Nanobody design against a UbiC transcription regulator-associated domain

Target, a UbiC transcription regulator-associated domain-containing protein from unclassified Syntrophobacterales: MKAQGLEVETKLILKEIIEPDEEITAALKLTKPVRALKIQRLRIVKGEPMALQTAFMPANLCENLMKEDLESQSLNRLFQEQCNIRLSRSEIWIEAPIISKKEKKLLGNPRVPLFLAVVGVTFDQDDKPVRFSRGIFRGDRVRLKISDSSVFELDYSSLLG

Starting binder, a 122-residue nanobody: QVQLVESGGGLVQAGGSLRLSCAASGLSIEYFDLGWFRQAPGKEREFVAAISYDGRTNYADSVKGRFTISRDNSKNTQYLQMNSLKPEDTAVYYCAAGDEDDLTNEKDYDYWGQGTQVTVSS

The site combines the target's strand from Lys11 to Ile17, nearby Leu42, and a helical patch of Lys101, Lys102, Lys105 and Leu106. The binder starts with CDR1 along the strand and CDR2 and CDR3 facing the helix. Residues are numbered sequentially along each chain, without an antibody numbering scheme. All structures and binding effects here are computed, not measured. Changes are always to the binder, and the starting design is the first running best.

Candidate 1. The changes are phenylalanine 32 to leucine in CDR1 and aspartate 99 to asparagine in CDR3. Phe32 rests against target Ile13, and Asp99 forms a salt bridge with target Lys102. Engineered into the running best, the pair is predicted to loosen binding greatly. No reliable bound structure emerges. An aromatic ring and a charge go together, so neither loss can be blamed alone.

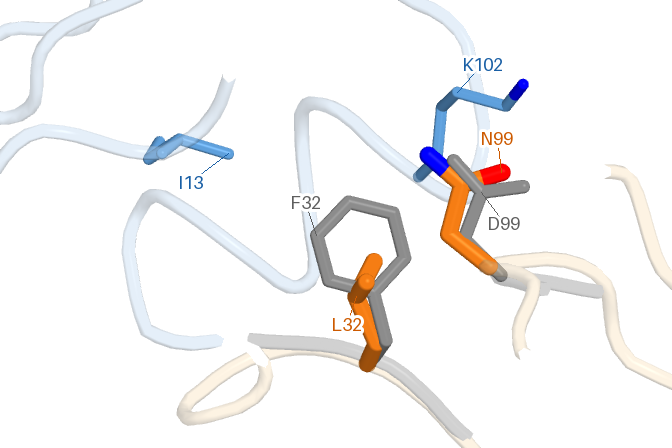
Phenylalanine 32 to leucine and aspartate 99 to asparagine, laid onto the earlier pose, with old side chains gray, new ones orange, and target Ile13 and Lys102 blue. Here and below, any dashes link polar atoms that lie close in one sampled model; the text follows the consensus of the predictions, so the two can differ.

Candidate 2. Phenylalanine 32 to aspartate comes with tyrosine 111 to asparagine. Phe32 touches target Ile13, while Tyr111 in CDR3 lies against target Glu16 and hydrogen bonds to it. The predicted result against the running best: far worse. The binder's placement is uncertain. A carboxylate is a poor partner for isoleucine and asparagine has less reach than tyrosine, so either could contribute.

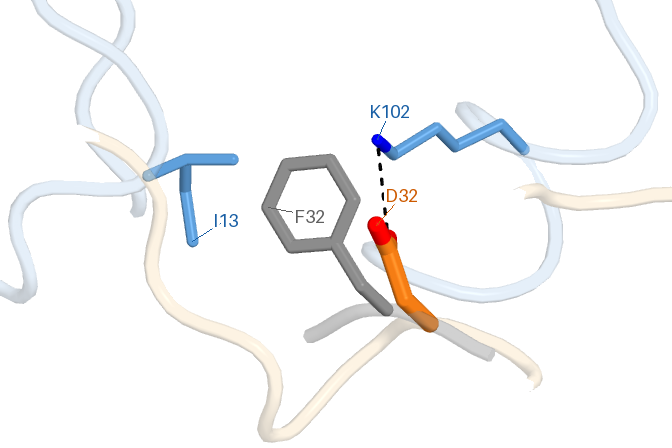
Phenylalanine 32 to aspartate, with target Ile13 and Lys102.

Candidate 3. Phenylalanine 32 to tyrosine, alone, adds a hydroxyl to the ring beside target Ile13. The mutant should bind much less avidly than the running best. Again there is no trustworthy pose. Since one hydroxyl suffices, this position probably has little tolerance for extra length or polarity. The starting design stays.

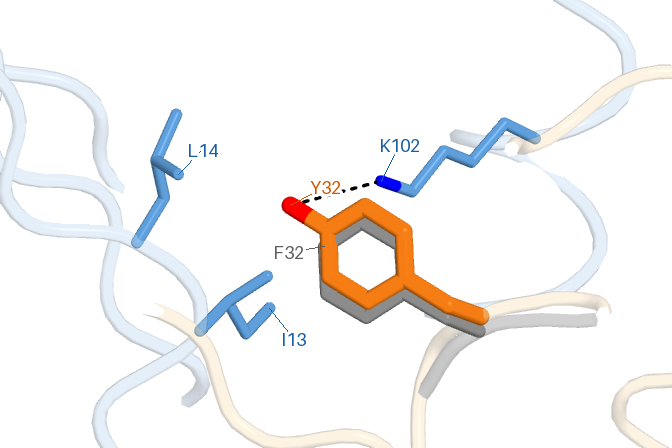
Phenylalanine 32 to tyrosine, with target Ile13, Leu14 and Lys102.

Candidate 4. Isoleucine 29 to valine trims a CDR1 residue that has no persistent contact with the target. In this variant, predicted recognition of the target is better, and it becomes the running best. Val29 makes no lasting contact either, so the contacts do not explain the gain. An effect on the loop's shape is possible.

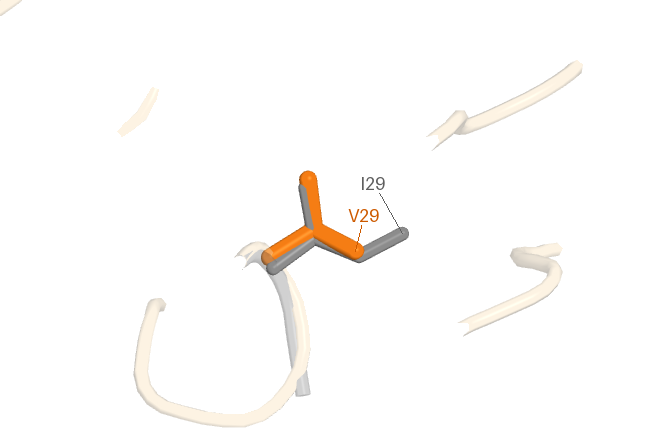
Isoleucine 29 to valine, with no target residue near enough to draw.

Candidate 5. The changes are tyrosine 31 to phenylalanine and aspartate 99 to isoleucine. Tyr31 in CDR1 nestles among target Lys11, Ile13, Leu42 and Leu106, and Asp99 pairs with target Lys102. As a variant of the running best, this is a stronger predicted binder, and both changes carry forward. Phe31 keeps all four neighbors, while Ile99 lies against target Lys102, Lys105 and Leu106. Elsewhere, binder Glu30 and Asp110 gain salt bridges to target Lys11 and Lys102 respectively, and binder Glu100 gains a backbone hydrogen bond to target Lys105. Leucine and the carbon stems of lysines plausibly suit nonpolar partners, though this candidate cannot separate the two changes.

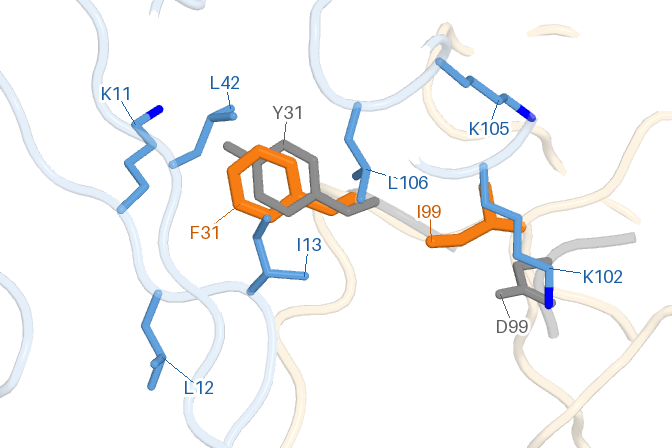
Tyrosine 31 to phenylalanine and aspartate 99 to isoleucine, with target Lys11, Ile13, Leu42, Lys102, Lys105 and Leu106.

Candidate 6. Phenylalanine 31 to methionine comes with aspartate 101 to tyrosine. Phe31 touches target Lys11, Ile13, Leu42 and Leu106, and binder Asp101 in CDR3 forms a salt bridge with target Lys101. Built into the running best, the pair is expected to loosen binding. Met31 no longer reaches Leu106. Tyr101 leans on target Lys101 and hydrogen bonds to its backbone, but offers no charge. Thinner packing, the lost ion pair, or both may be responsible.

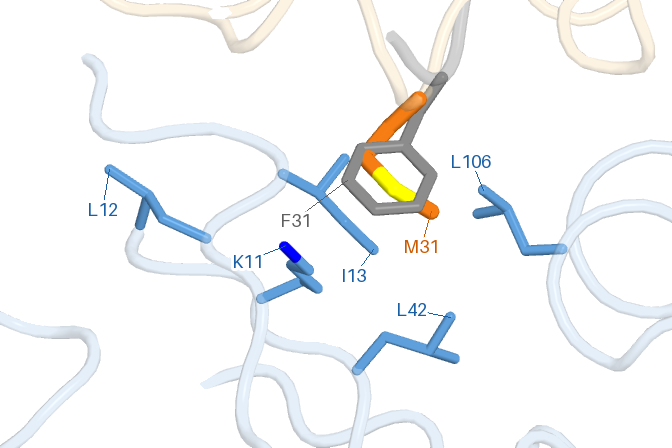
Phenylalanine 31 to methionine, with target Lys11, Leu12, Ile13, Leu42 and Leu106.

Candidate 7. The changes are phenylalanine 31 to serine and tyrosine 53 to leucine. Phe31 spans the target's strand and helix, and Tyr53 in CDR2 rests on target Lys105. The computed comparison with the running best comes out worse. Leu53 still touches Lys105, but Ser31 retains only target Ile13, and binder Ser28 loses its hydrogen bond to the backbone of target Leu12. Emptying the space the ring filled is the likelier cause, although untested alone.

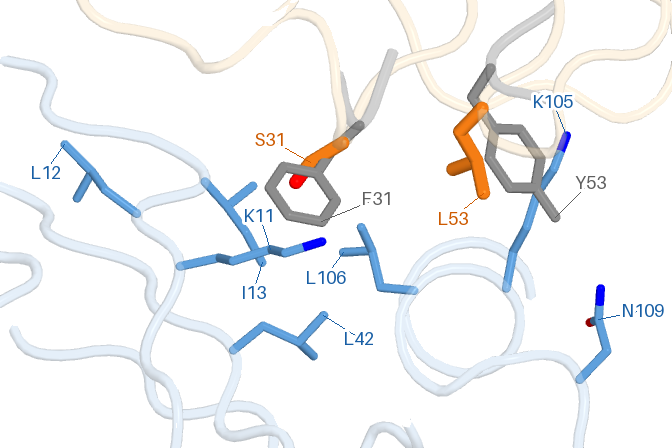
Phenylalanine 31 to serine and tyrosine 53 to leucine, with target Lys11, Ile13, Leu42, Lys105 and Leu106.

Candidate 8. Glutamate 30 to aspartate in CDR1 comes with aspartate 110 to tyrosine in CDR3. The old residues form salt bridges with target Lys11 and Lys102, respectively. The mutant should bind less avidly than the running best. The shorter Asp30 only grazes Lys11, while Tyr110 contacts and hydrogen bonds to Lys102 without pairing charges. This suggests that an acid with enough reach matters at one or both positions.

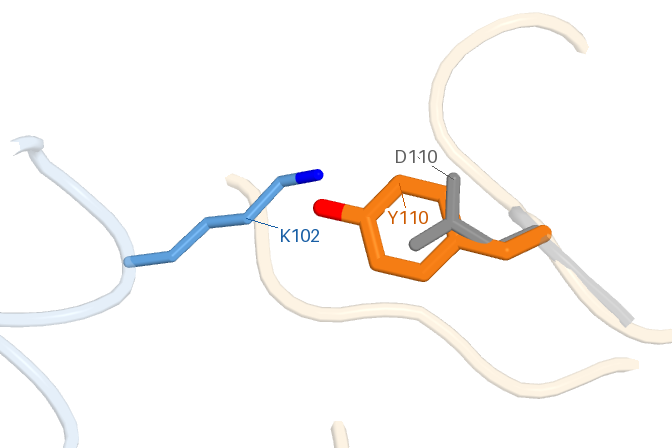
Aspartate 110 to tyrosine, with target Lys102.

Candidate 9. The single change is tyrosine 111 to valine. Tyr111 now covers target Leu14 and Glu16 and hydrogen bonds to the latter. In this variant, modelled recognition is poorer than in the running best. Val111 has no stable hold on the target, apparently being too short to reach the strand and having no hydroxyl to offer.

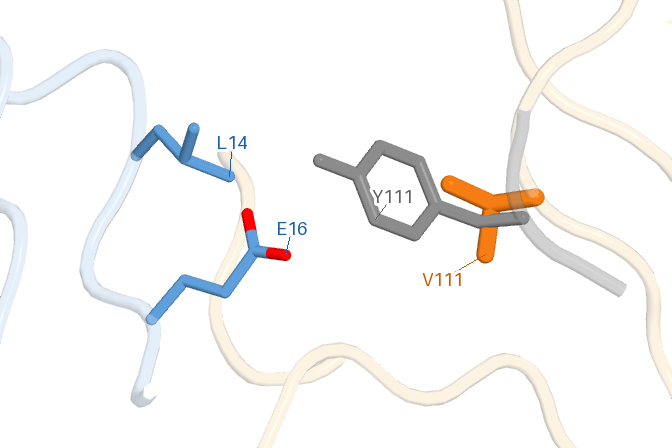
Tyrosine 111 to valine, with target Leu14 and Glu16.

Candidate 10. The changes, both in CDR1, are glycine 26 to leucine and serine 28 to phenylalanine. Gly26 and Ser28 make backbone-to-backbone hydrogen bonds with target Lys15 and Ile13, respectively, and Ser28 also bonds to the backbone of target Leu12. Relative to the running best, this is a far weaker predicted binder. No dependable complex forms. Added bulk may keep the two backbones from pairing.

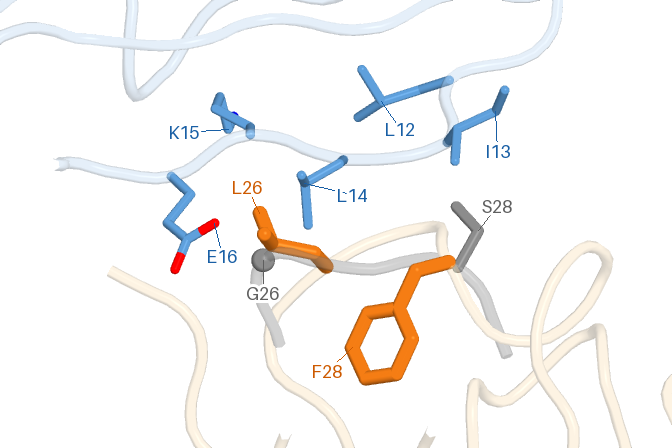
Glycine 26 to leucine and serine 28 to phenylalanine, laid onto the earlier pose, with target Leu12 through Glu16.

Candidate 11. Serine 28 to phenylalanine now comes with tyrosine 111 to glutamate. Ser28 bonds to target Leu12 and Ile13, and Tyr111 contacts target Leu14 and Glu16. Introduced into the running best, the pair is predicted to loosen binding sharply. The pose is again unresolved. Phe28 is shared with candidate 10, which makes it suspect, but Glu111 could also repel target Glu16.

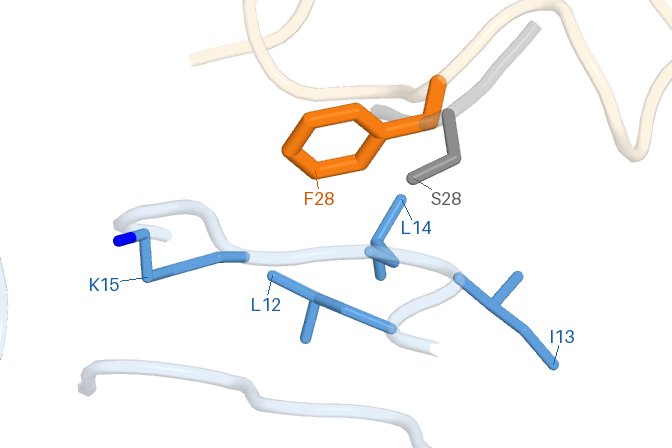
Serine 28 to phenylalanine, with target Leu12, Ile13, Leu14 and Lys15.

Candidate 12. The changes are tyrosine 53 to arginine and glutamate 100 to leucine. Tyr53 rests on target Lys105, while Glu100 in CDR3 has a salt bridge to target Lys102 and a backbone hydrogen bond to Lys105. The predicted result against the running best: better, so both changes carry forward. Arg53 still lies along Lys105 and adds a hydrogen bond to its backbone. Leu100 keeps the backbone bond but gives up the salt bridge. Binder Asp101 gains a salt bridge to Lys105 as binder Asp33 loses one. Arginine's reach to the backbone may outweigh its like charge, but neither change is isolated.

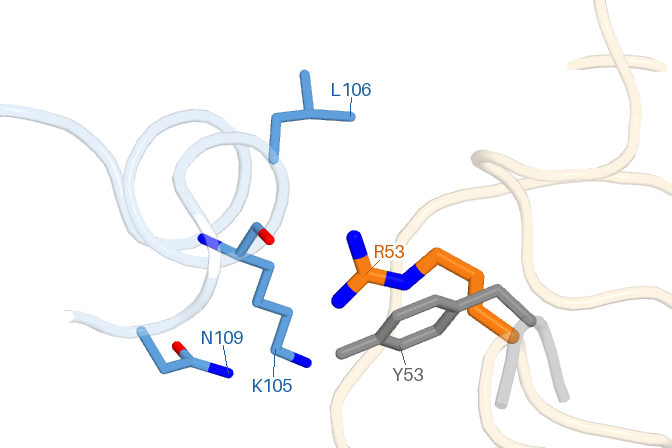
Tyrosine 53 to arginine, with target Lys105, Leu106 and Asn109.

Candidate 13. Isoleucine 99 to aspartate restores the starting residue where Ile99 touches target Lys102, Lys105 and Leu106. The mutant should bind less avidly than the running best. Asp99 still meets Lys102 and forms a salt bridge with Lys105, but leaves Leu106. Binder Arg53 and Asp101 lose their polar links to Lys105, and binder Tyr111 loses target Leu14. Even among lysines, nonpolar packing seems worth more here than another charge.

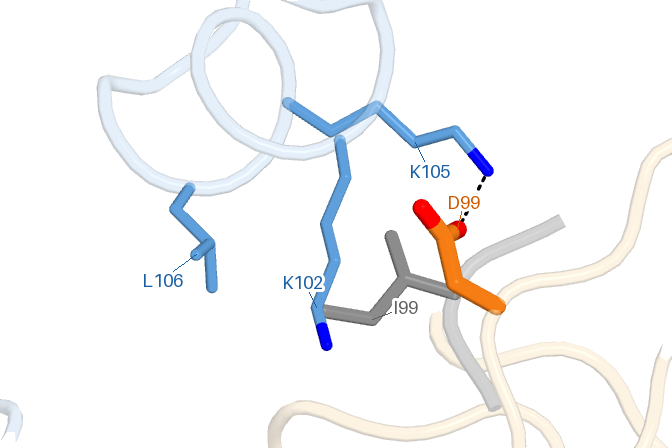
Isoleucine 99 to aspartate, with target Lys102, Lys105 and Leu106.

Candidate 14. Phenylalanine 31 to tyrosine joins isoleucine 99 to aspartate. Phe31 touches target Lys11, Ile13, Leu42 and Leu106, and Ile99 sits on the helix. In this variant, predicted recognition is far poorer than in the running best. Tyr31 keeps the same neighbors and Asp99 again pairs with target Lys105. Binder Leu100 and Asp101 lose their bonds to Lys105, and binder Tyr111 loses target Leu14. The drop exceeds that of candidate 13, suggesting that the hydroxyl at 31 carries its own cost in these largely nonpolar surroundings.

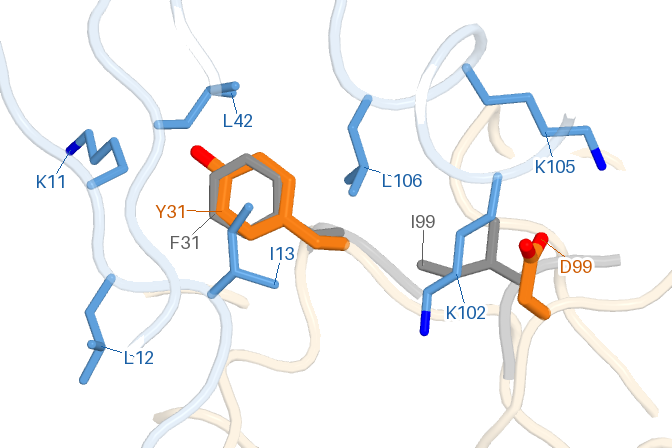
Phenylalanine 31 to tyrosine and isoleucine 99 to aspartate, with target Lys11, Ile13, Leu42, Lys102, Lys105 and Leu106.

Candidate 15. The changes are aspartate 101 to asparagine and tyrosine 111 to valine. Binder Asp101 bridges target Lys101 and Lys105, and Tyr111 holds target Leu14 and Glu16. As a variant of the running best, this is expected to be a much weaker binder. Asn101 only brushes the lysines, and Val111 makes no consistent contact. Valine alone cost less in candidate 9, so the lost charge probably adds to the damage, though the backgrounds differ.

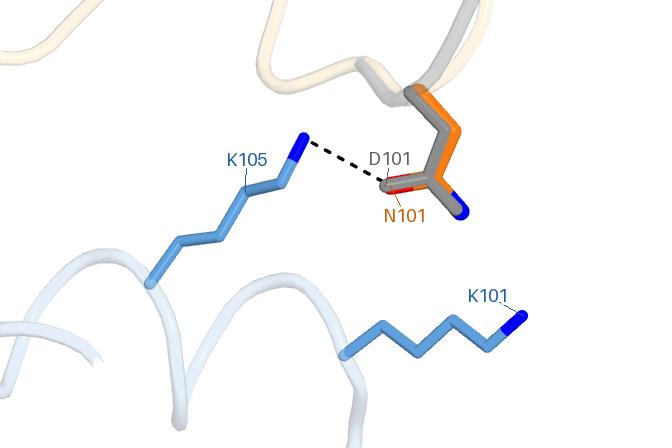
Aspartate 101 to asparagine, with target Lys101 and Lys105.

Candidate 16. Glycine 26 to glutamine comes with leucine 27 to isoleucine. Gly26 pairs with the backbone of target Lys15, and Leu27 in CDR1 skims target Ile13 and Leu14. Placed in the running best, the pair is predicted to loosen binding. Gln26 keeps the backbone bond and adds packing on Lys15, and Ile27 settles against Leu14, while binder Tyr111 loses Leu14. Ile27 may compete with the tyrosine, but the contacts give no clear explanation.

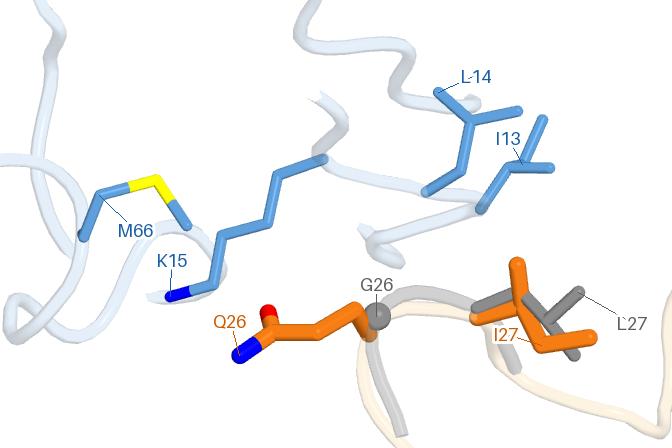
Glycine 26 to glutamine and leucine 27 to isoleucine, with target Ile13, Leu14, Lys15 and Met66.

The overall best is candidate 12, carrying Val29, Phe31, Arg53, Ile99 and Leu100. It is predicted to bind far better than the start, with a confidently modelled interface.

Final binder: QVQLVESGGGLVQAGGSLRLSCAASGLSVEFFDLGWFRQAPGKEREFVAAISRDGRTNYADSVKGRFTISRDNSKNTQYLQMNSLKPEDTAVYYCAAGILDDLTNEKDYDYWGQGTQVTVSS

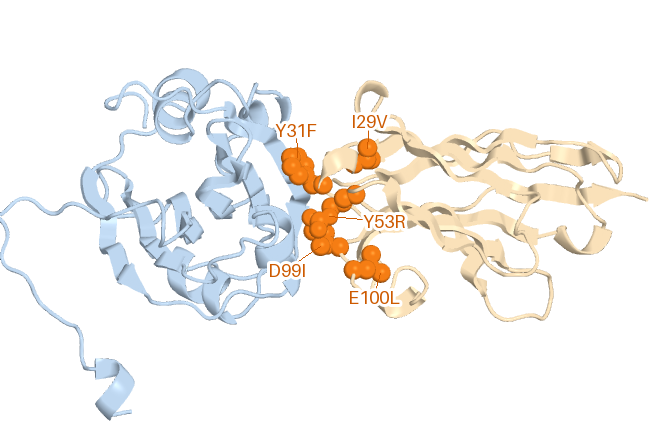
The final complex, with the target pale blue, the binder pale orange, and side chains that differ from the start as orange spheres.

Along the target's strand, the predictions favor small binder residues, Gly26 and Ser28, pairing with the backbone, and Tyr111 reaching target Leu14 and Glu16. They favor a nonpolar center: Phe31 among target Ile13, Leu42 and Leu106, Phe32 on target Ile13, and Ile99 against the helix. Around it, the preferred design pairs binder Glu30 with target Lys11, binder Asp101 with target Lys101 and Lys105, and binder Asp110 with target Lys102, although these acids were only changed alongside other residues. Val29 helps without touching the target, and Arg53 and Leu100 are supported only as a pair. The predictions argue against a ring hydroxyl at 31 or 32, an acid at 99 and a short side chain at 111, and less firmly against bulk at 26 or 28 and shortening or neutralizing the surrounding acids.